# Shaping a minibinder against a Bacteroidota response regulatory domain

A phenylalanine projects from a helix of this target, a response regulatory domain-containing protein from Bacteroidota, offering an aromatic ring for a partner to cover. That partner is an 81-residue minibinder with three helices. Every structure here is modelled, and every gain, loss or tie is computed rather than measured.

Target sequence: MNARKKILVVDDNSIHLFLIQSILLDKNYDVTVADHPQKAVELVKQNEYHLIILDIMMPDMDGFQFLDFKNTLELNKNTPVIIVSAKTDSWSIKSAFDKGASDYITKPIENEIVVRKVRDILRKH

Starting binder: SPEEEARLAEMDRLAIMIADRFRVFHSAKQAGDLEVVQKASRELKTLMRKYQALDPEDIQLLAAIAFVEEKIEEQEEAEAQ

Here is the predicted structure of the unmutated complex.
Amino acid sequence: MNARKKILVVDDNSIHLFLIQSILLDKNYDVTVADHPQKAVELVKQNEYHLIILDIMMPDMDGFQFLDFKNTLELNKNTPVIIVSAKTDSWSIKSAFDKGASDYITKPIENEIVVRKVRDILRKH
Amino acid sequence: SPEEEARLAEMDRLAIMIADRFRVFHSAKQAGDLEVVQKASRELKTLMRKYQALDPEDIQLLAAIAFVEEKIEEQEEAEAQ
């Protein structure tokens, strides 16, 4: 049996977590979800992931601060991050990449885009 | 309005329960545990009917529910063969 790729999904919105989790489980990924920033911090300190999908707009945490924190950790410093955001302007997207995001998913979340971007990132790494 | 807030809260609670049962459905499918698959499928159908009765308007929640319905139908078709 080949080990499944491990993906962490961080979003305080239960509907978005449900949708992304279901899409990725259907593609046979090993999916962990975090519905608040403290859980996500503990998870990345204790577990190595192949990919993190991160909603930048959480009320209790600046997602870019989480990304900076992750990059200080030996365990996950090289783990790629896909940012999820409602912002679609070129400046916001460029800013996410400048801050170390590996890719970007705009809301509303669409199945085919999630599948394609996750596959493409995991193929590179 | 308190009534609308209660409806939205119930839809959120149902979405969480559906996500949990879908994880069980998927894990049981991978393990080949048909009895658990079928039980989880029945539970999912019940939860989705309750959700639909609340007249949901959230397009992401509707998309998630539609995705689950599709996966249940695919599994039931596979079992019939």
């Amino acid at each position: 049996m080949n080990a499944r790729k491990k993906i962490l999904v961080v979003d305080d919105n239960s509907i978005h977590l449900f949708l992304i989790q279901s899409i990725l489980l259907d593609k046979n990924y090993d999916v962990t979800v975090a519905d608040h920033p403290q859980k996500a911090v503990e998870l990345v300190k204790q577990n190595e992931y192949h990919l993190i999908i991160l909603d930048i707009m959480m009320p209790d945490m600046d997602g870019f601060q989480f990304l900076d924190f992750k990059n200080t950790l030996e365990l996950n410093k090289n783990t790629p991050v896909i940012i999820v955001s409602a912002k679609t302007d070129s400046w916001s997207i460029k800013s996410a990449f400048d801050k170390g995001a590996s890719d970007y998913i705009t809301k509303p979340i669409e199945n085919e885009i999630v599948v394609r971007k996750v596959r493409d990132i995991l193929r590179k790494h | 309005s308190p009534e609308e807030e209660a409806r939205l809260a119930e839809m959120d609670r149902l979405a969480i329960m559906i996500a949990d049962r879908f994880r069980v459905f998927h894990s049981a499918k991978q393990a080949g545990d048909l009895e658990v698959v079928q039980k989880a499928s029945r539970e999912l159908k019940t939860l989705m009917r309750k959700y639909q009765a609340l007249d949901p308007e959230d397009i992401q929640l509707l998309a998630a529910i539609a995705f689950v319905e599709e996966k249940i139908e695919e599994q039931e078709e596979a079992e019939a063969q």

The phenylalanine is target F18, and the starting binder surrounds it with I18 and A19 from helix 1 and A64 and V68 from helix 3. Nearby, binder Q60 reaches target H16, P108 and I109, while binder F67 lies against target S22, I23, D26 and N111.

Each round mutates the working design, meaning the best binder so far, and is judged against it. Mutations always belong to the binder, and target residues are identified as such.

## Round 1: A64M

The prediction for A64M is that binding stays about flat. In helix 3, A64 touches target F18 and L19. Methionine keeps only F18, and binder L61 loses target I15. The longer side chain seems to be accommodated without adding useful packing, and alanine stays.

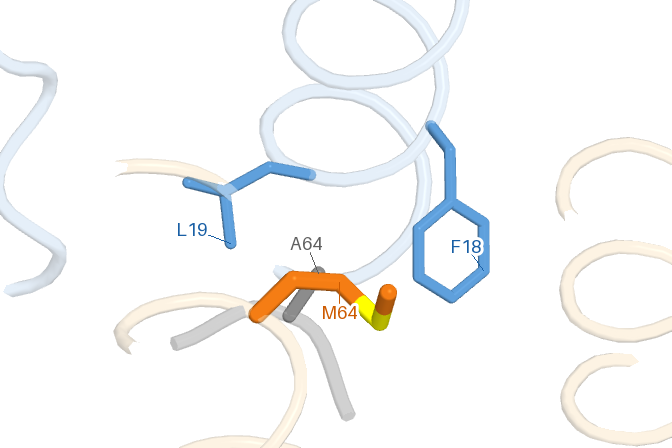
A64M beside target F18 and L19, with the old side chain gray, the new one orange and target residues blue. In every panel, a dashed line is a polar contact in that particular model; the text counts only contacts that most of the models share.

## Round 2: R23S, D58F, Q60F and A64M

As far as predicted binding goes, this set is highly detrimental. No reliable complex emerges, so only the old contacts can guide us. R23 hydrogen-bonds to the backbone of target V31, and Q60 to that of target I109. Serine is probably too short for the first bond, and phenylalanine's side chain cannot make the second. D58F also puts a ring into a loop near target I15. The set is discarded.

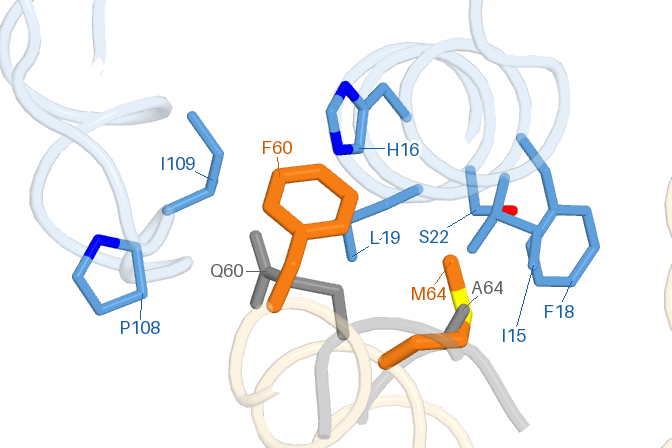
Q60F and A64M among target I15, H16, F18, L19, P108 and I109.

## Round 3: D12F, I16T, L61F and F67Y

Relative to the working design, these mutations make a far poorer predicted binder, with no dependable placement on the target. D12F removes the carboxylate that hydrogen-bonds to target S14, which I16 only grazes. L61F adds bulk against target I15, and F67Y adds a hydroxyl to a ring already fitted against target S22 and I23. Lost bonding or crowding could be responsible, and none of the four is kept.

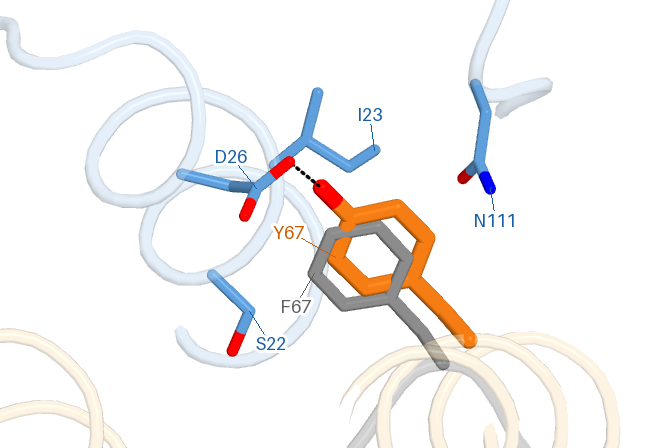
F67Y beside target S22, I23, D26 and N111.

## Round 4: D58N, E69K and A78L

With these mutations in place, the target is predicted to be engaged far better. Loop residue 58 skims target I15 both before and after, and positions 69 and 78 in helix 3 make no lasting contact. Elsewhere, binder Y51 gains a hydrogen bond to target S14 and packing on target F18, while binder A19 loses that ring.

The mutations make the binder less negative and may change how its helices settle, but the contacts do not single out a cause. All three enter the working design.

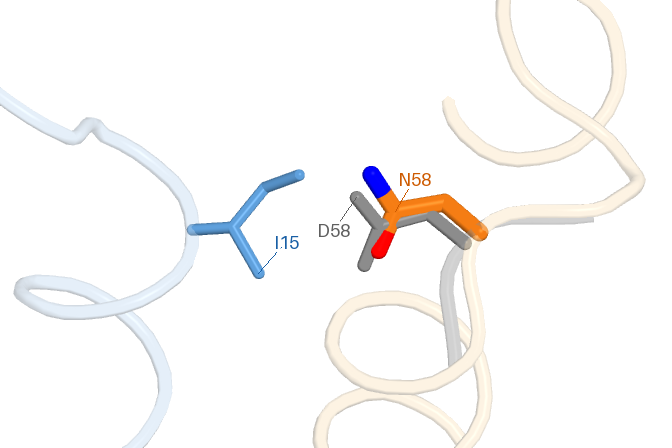
D58N near target I15.

## Round 5: I16T

The affinity predicted for I16T roughly equals that of the working design. Neither isoleucine nor the smaller, polar threonine holds a contact with the target from this helix 1 position, which plausibly explains the tie. I16 stays.

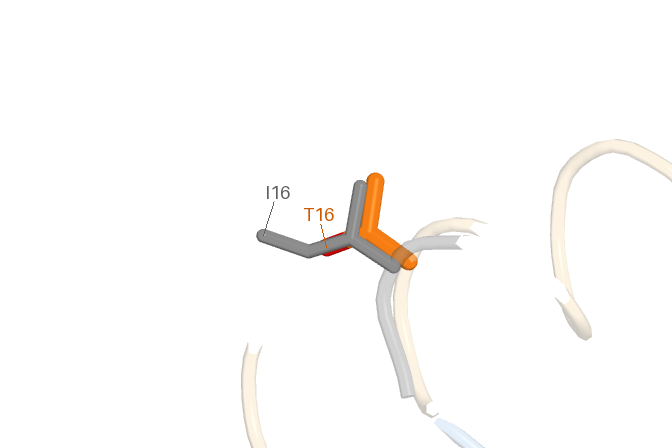
I16T, with no target residue close enough to be drawn.

## Round 6: A15E, I18K and F67L

What this trio does is sharply reduce predicted binding, leaving no credible bound arrangement. A15 rests against target S14 and I18 against target F18, so both replacements bring charge into close packing, where it may be costly to shed water. F67L also shrinks the surface offered to target S22, I23 and D26. The working design is unchanged.

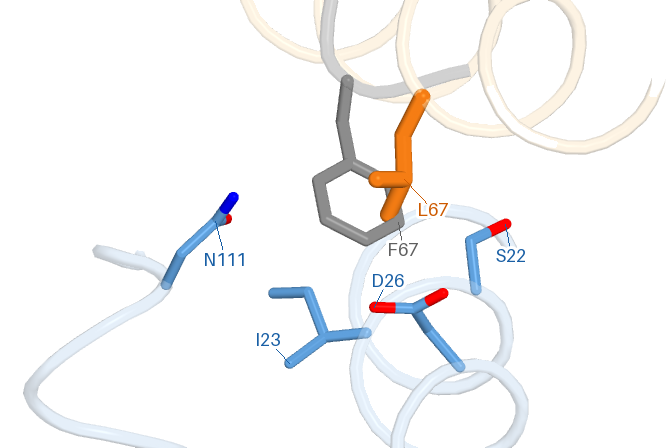
F67L facing target S22, I23, D26 and N111.

## Round 7: N58H

The computed verdict on N58H is that binding is far down. Asparagine makes only glancing contact with target I15, yet histidine alone is enough to leave the complex unresolved. So light a contact does not explain the loss. Perhaps the loop needs a small polar residue, such as aspartate or asparagine, to hold its shape. N58 is retained.

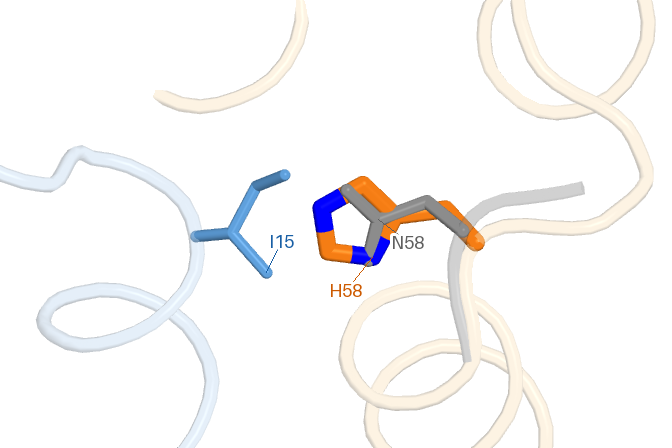
N58H near target I15.

## Round 8: D12N, F22L, A64P and F67Y

For predicted binding, this combination is severely detrimental, and no trustworthy complex is obtained. D12N removes the charge from the partner of target S14, F22L takes a ring away from target S22 and L25, and F67Y again adds a hydroxyl. A64P is a natural suspect, since proline lacks a backbone NH and could distort helix 3 where it meets target F18 and L19. Its effect is not isolated, and all four are dropped.

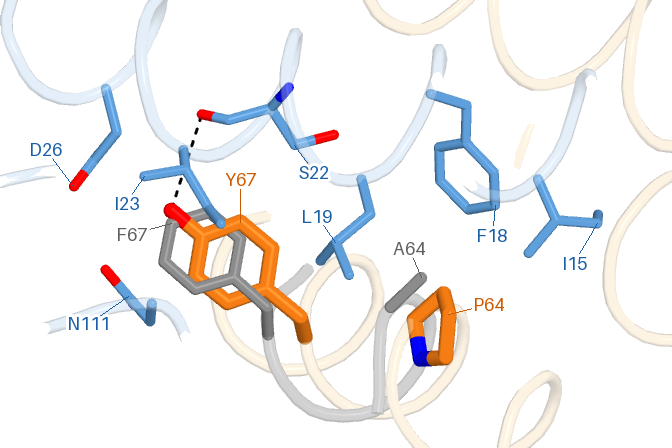
F67Y and A64P along target F18, L19, S22, I23 and D26.

## Round 9: I16T, I18A, V37I and Q38R

Compared with the working design, this set gives a much better predicted binder. Position 18 still packs against target F18, now through a single methyl group. Positions 16, 37 and 38 remain away from the interface. Binder M48 gains target F18, M11 gains target I15, and A19 gains target Q21, although Y51 loses its hydrogen bond to target S14.

Trimming residue 18 may let the bundle close around the target's ring. I16T was neutral alone, but no variant separates the other mutations. All four are carried forward.

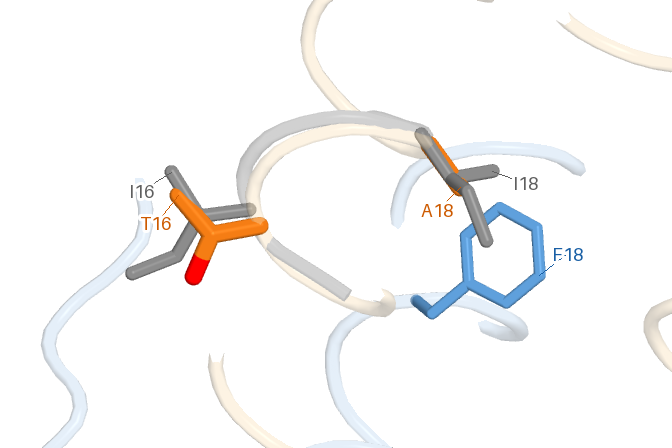
I18A and I16T, with target F18.

## Round 10: A18I, I37V and K69E

With these three reversions, the target is predicted to be engaged far worse. The binder shifts, and the restored isoleucine fails to hold target F18, which meets binder F22 and H26 instead. Binder M11 loses target I15, while D12 and A15 lose target S14.

Isoleucine did pack on the ring in earlier designs, so any preference for alanine probably depends on its surroundings. Positions 37 and 69 still make no steady contact but could act indirectly. The reversions are rejected.

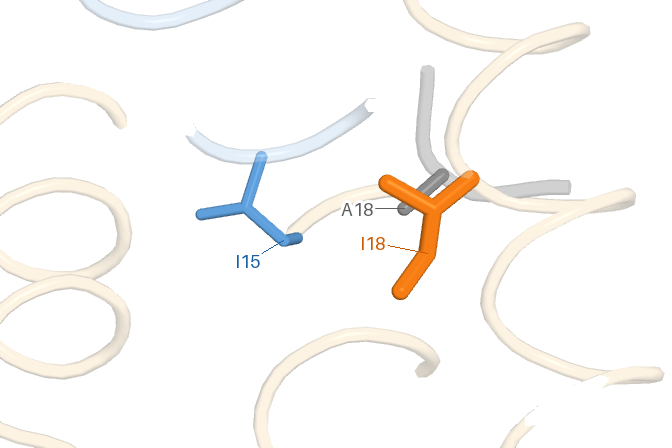
A18I near target I15, with the old binder laid onto the new pose.

## Round 11: K39D, M48Y and L62K

The affinity predicted for this trio trails that of the working design. M48 in helix 2 packs on target F18, whereas tyrosine does not, and binder M11 and A19 lose target I15 and Q21, respectively. A rigid ring may fit poorly where flexible methionine sat. Positions 39 and 62 have no regular target contact either way, but their charge changes could contribute. None is adopted.

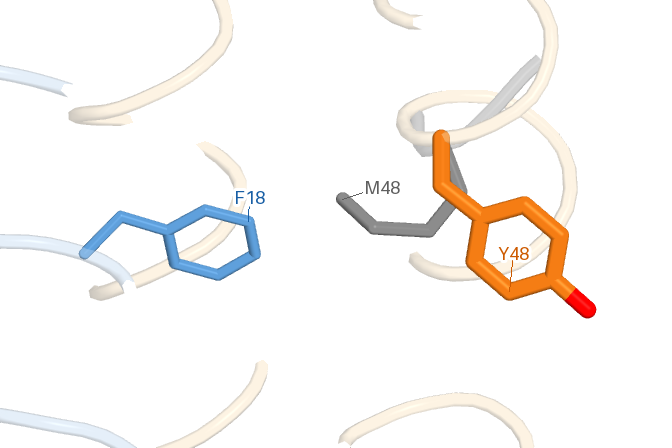
M48Y beside target F18.

## Round 12: A19W, R23I, Y51E and F67V

The effect of these four is to greatly reduce predicted binding. Tryptophan at 19 reaches target F18 and V33, and its backbone hydrogen-bonds to target Q21. However, R23I gives up hydrogen bonds to target Q21 and V31 and only brushes the surface. Y51E trades packing on target I15 and F18 for a faint touch on the ring, and F67V keeps target S22 but loses I23 and D26.

Binder Q60 gains target L19, while H26 loses target D26 and N28. The new packing apparently cannot repay such widespread losses, and the set is dropped.

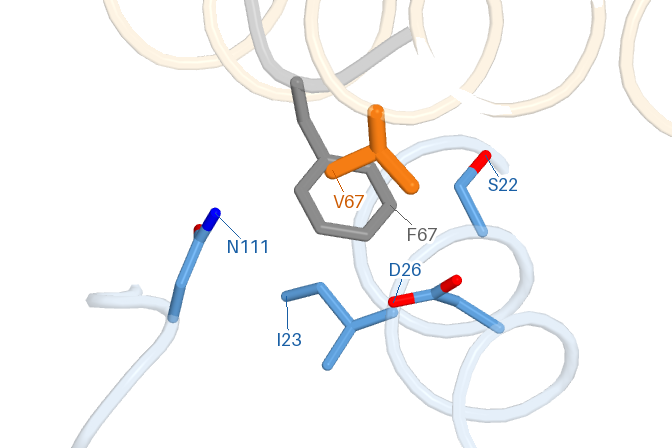
F67V opposite target S22, I23, D26 and N111.

## Round 13: M11H, A15R, F22L and N58I

The forecast for this set is that binding is steeply down, with no convincing docked structure. M11H and A15R place polar or bulky groups where helix 1 meets target I15 and S14. F22L reduces the side chain covering target S22 and L25. N58I changes the loop position that proved sensitive to histidine. Any of these could matter, and the working design stands.

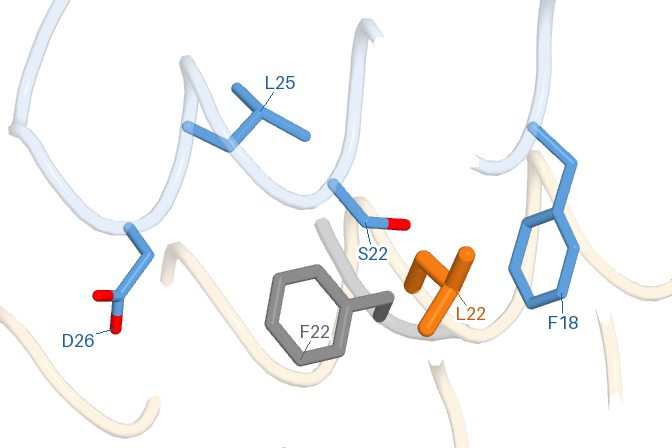
F22L near target F18, S22, L25 and D26, with the variant laid onto the earlier design's pose.

## Round 14: Y51L

In terms of predicted binding, Y51L is beneficial. Tyrosine in helix 2 packs on target I15 and F18, while leucine merely grazes I15. Binder A15 now packs on target I15, and A19 regains target F18 and exchanges its packing on target Q21 for a backbone hydrogen bond. Binder H26 loses target D26.

A smaller residue that remains hydrophobic, unlike the glutamate tried earlier, may let helix 1 seat better. L51 joins the working design.

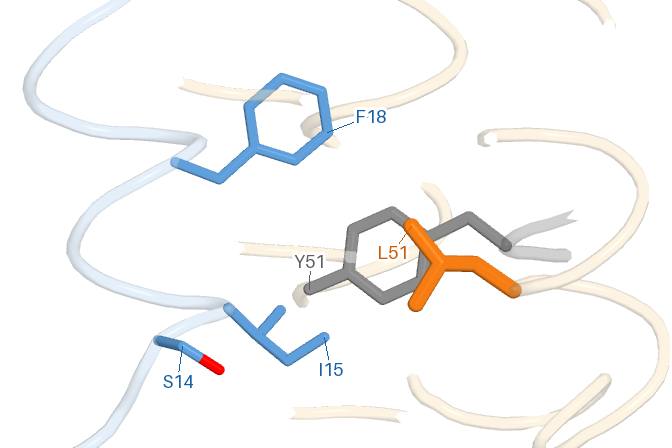
Y51L beside target S14, I15 and F18.

## Round 15: Q60V, F67M and V68K

Set against the working design, these helix 3 mutations make a much poorer predicted binder, whose position cannot be established. Valine lacks the amide with which Q60 can bond to the backbone of target I109. Methionine replaces the flat ring against target S22, I23 and D26, and V68K brings charge against target F18. Each is a plausible liability, and none is kept.

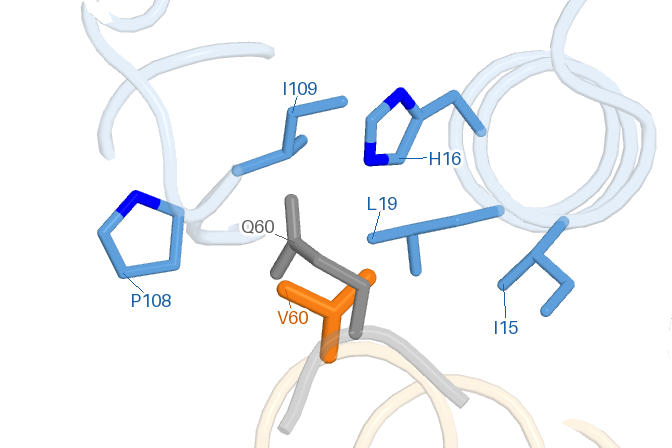
Q60V among target I15, H16, L19, P108 and I109.

## Round 16: M48Q

With M48Q in place, the target is predicted to be engaged about as well as before. Glutamine loses methionine's contact with target F18, and binder A19 loses its backbone bond to target Q21. Both contacts therefore seem dispensable here, which also cautions against blaming the round 11 result on lost packing at 48 alone. M48 stays.

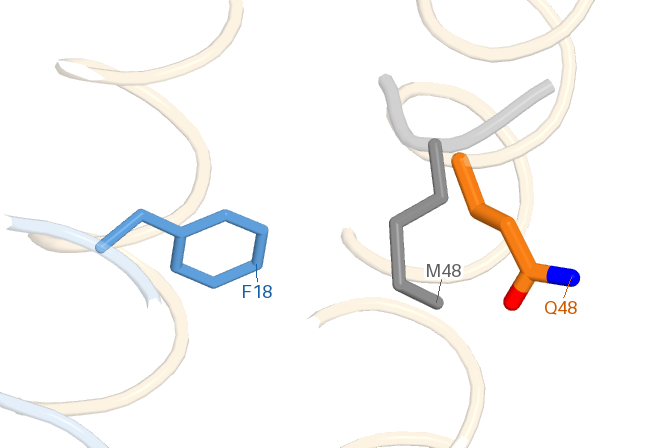
M48Q beside target F18.

## Round 17: R23S, Q60N, L61Y and K71N

The computed affinity of this variant falls far below that of the working design, and no well-defined complex results. R23S shortens the side chain reaching target Q21, L25 and V31. Q60N keeps an amide but may no longer reach target I109. L61Y adds bulk at target I15, and K71N removes the charge that forms a salt bridge with target D26. The set is rejected without a single identifiable cause.

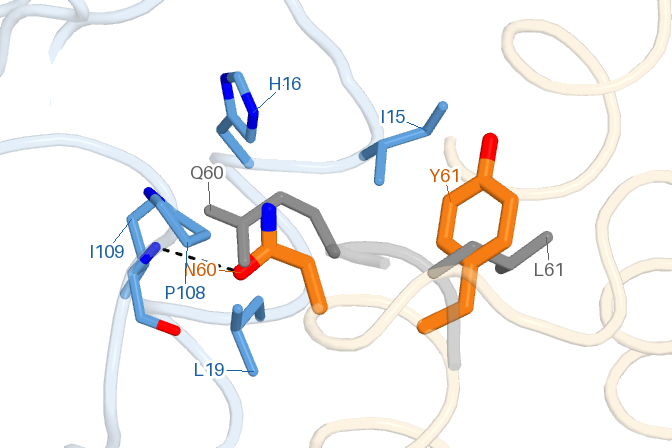
Q60N and L61Y near target I15, H16, L19, P108 and I109.

## Round 18: A18P, A63R and F67K

These mutations drastically reduce predicted binding, again leaving the placement uncertain. Proline may disrupt helix 1 at target F18, and arginine puts a long, charged side chain where A63 meets target L19. Lysine at 67 might pair with target D26, but it surrenders the aromatic face covering target S22 and I23. None is carried forward.

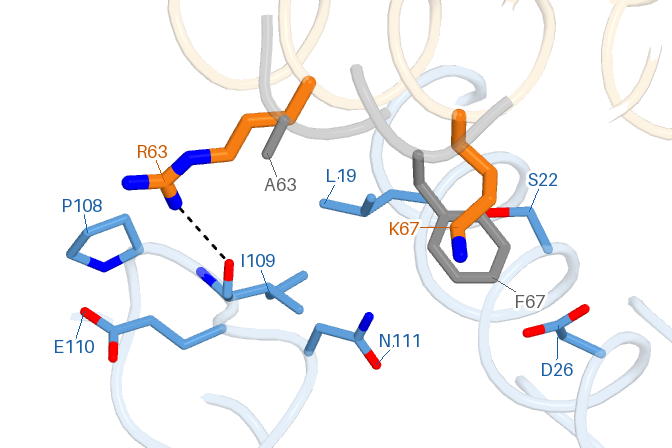
F67K and A63R near target L19, S22, D26, P108 and N111.

## The resulting design

The best design is the one from round 14, carrying I16T, I18A, V37I, Q38R, Y51L, D58N, E69K and A78L. It is predicted to bind far better than the start, with a confidently modelled interface.

Final binder: SPEEEARLAEMDRLATMAADRFRVFHSAKQAGDLEVIRKASRELKTLMRKLQALDPENIQLLAAIAFVKEKIEEQEELEAQ

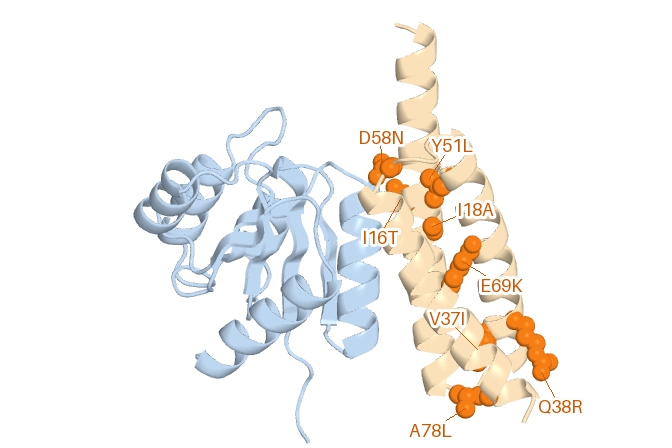
The final complex, with the target pale blue, the binder pale orange and side chains that differ from the start as orange spheres.

## What this target wants

The predictions favor a compact hydrophobic cradle for target F18, formed by binder A18, A19, A64 and V68, with M48 as a less essential neighbor. Binder A15 and L61 cover target I15, and A63 and A64 meet target L19. Leucine is preferred to tyrosine at binder position 51. Farther along, the aromatic binder residues F22 and F67 cover target S22 and the adjacent L25 and I23.

Around this packing, the favored designs keep polar groups with suitable reach. Binder D12 bonds to target S14, R23 to target Q21 and V31, H26 to target L25 and N28, Q30 to target N28, and Q60 to target I109. Binder K71 pairs with target D26.

The predictions argue against charge in the cradle, proline in the contacting helices, and replacing binder R23, Q60 or F67, although these warnings all come from combined mutations. The most direct warning concerns binder loop position 58, where asparagine is favored and histidine alone causes a large predicted loss despite the position's slight contact with the target.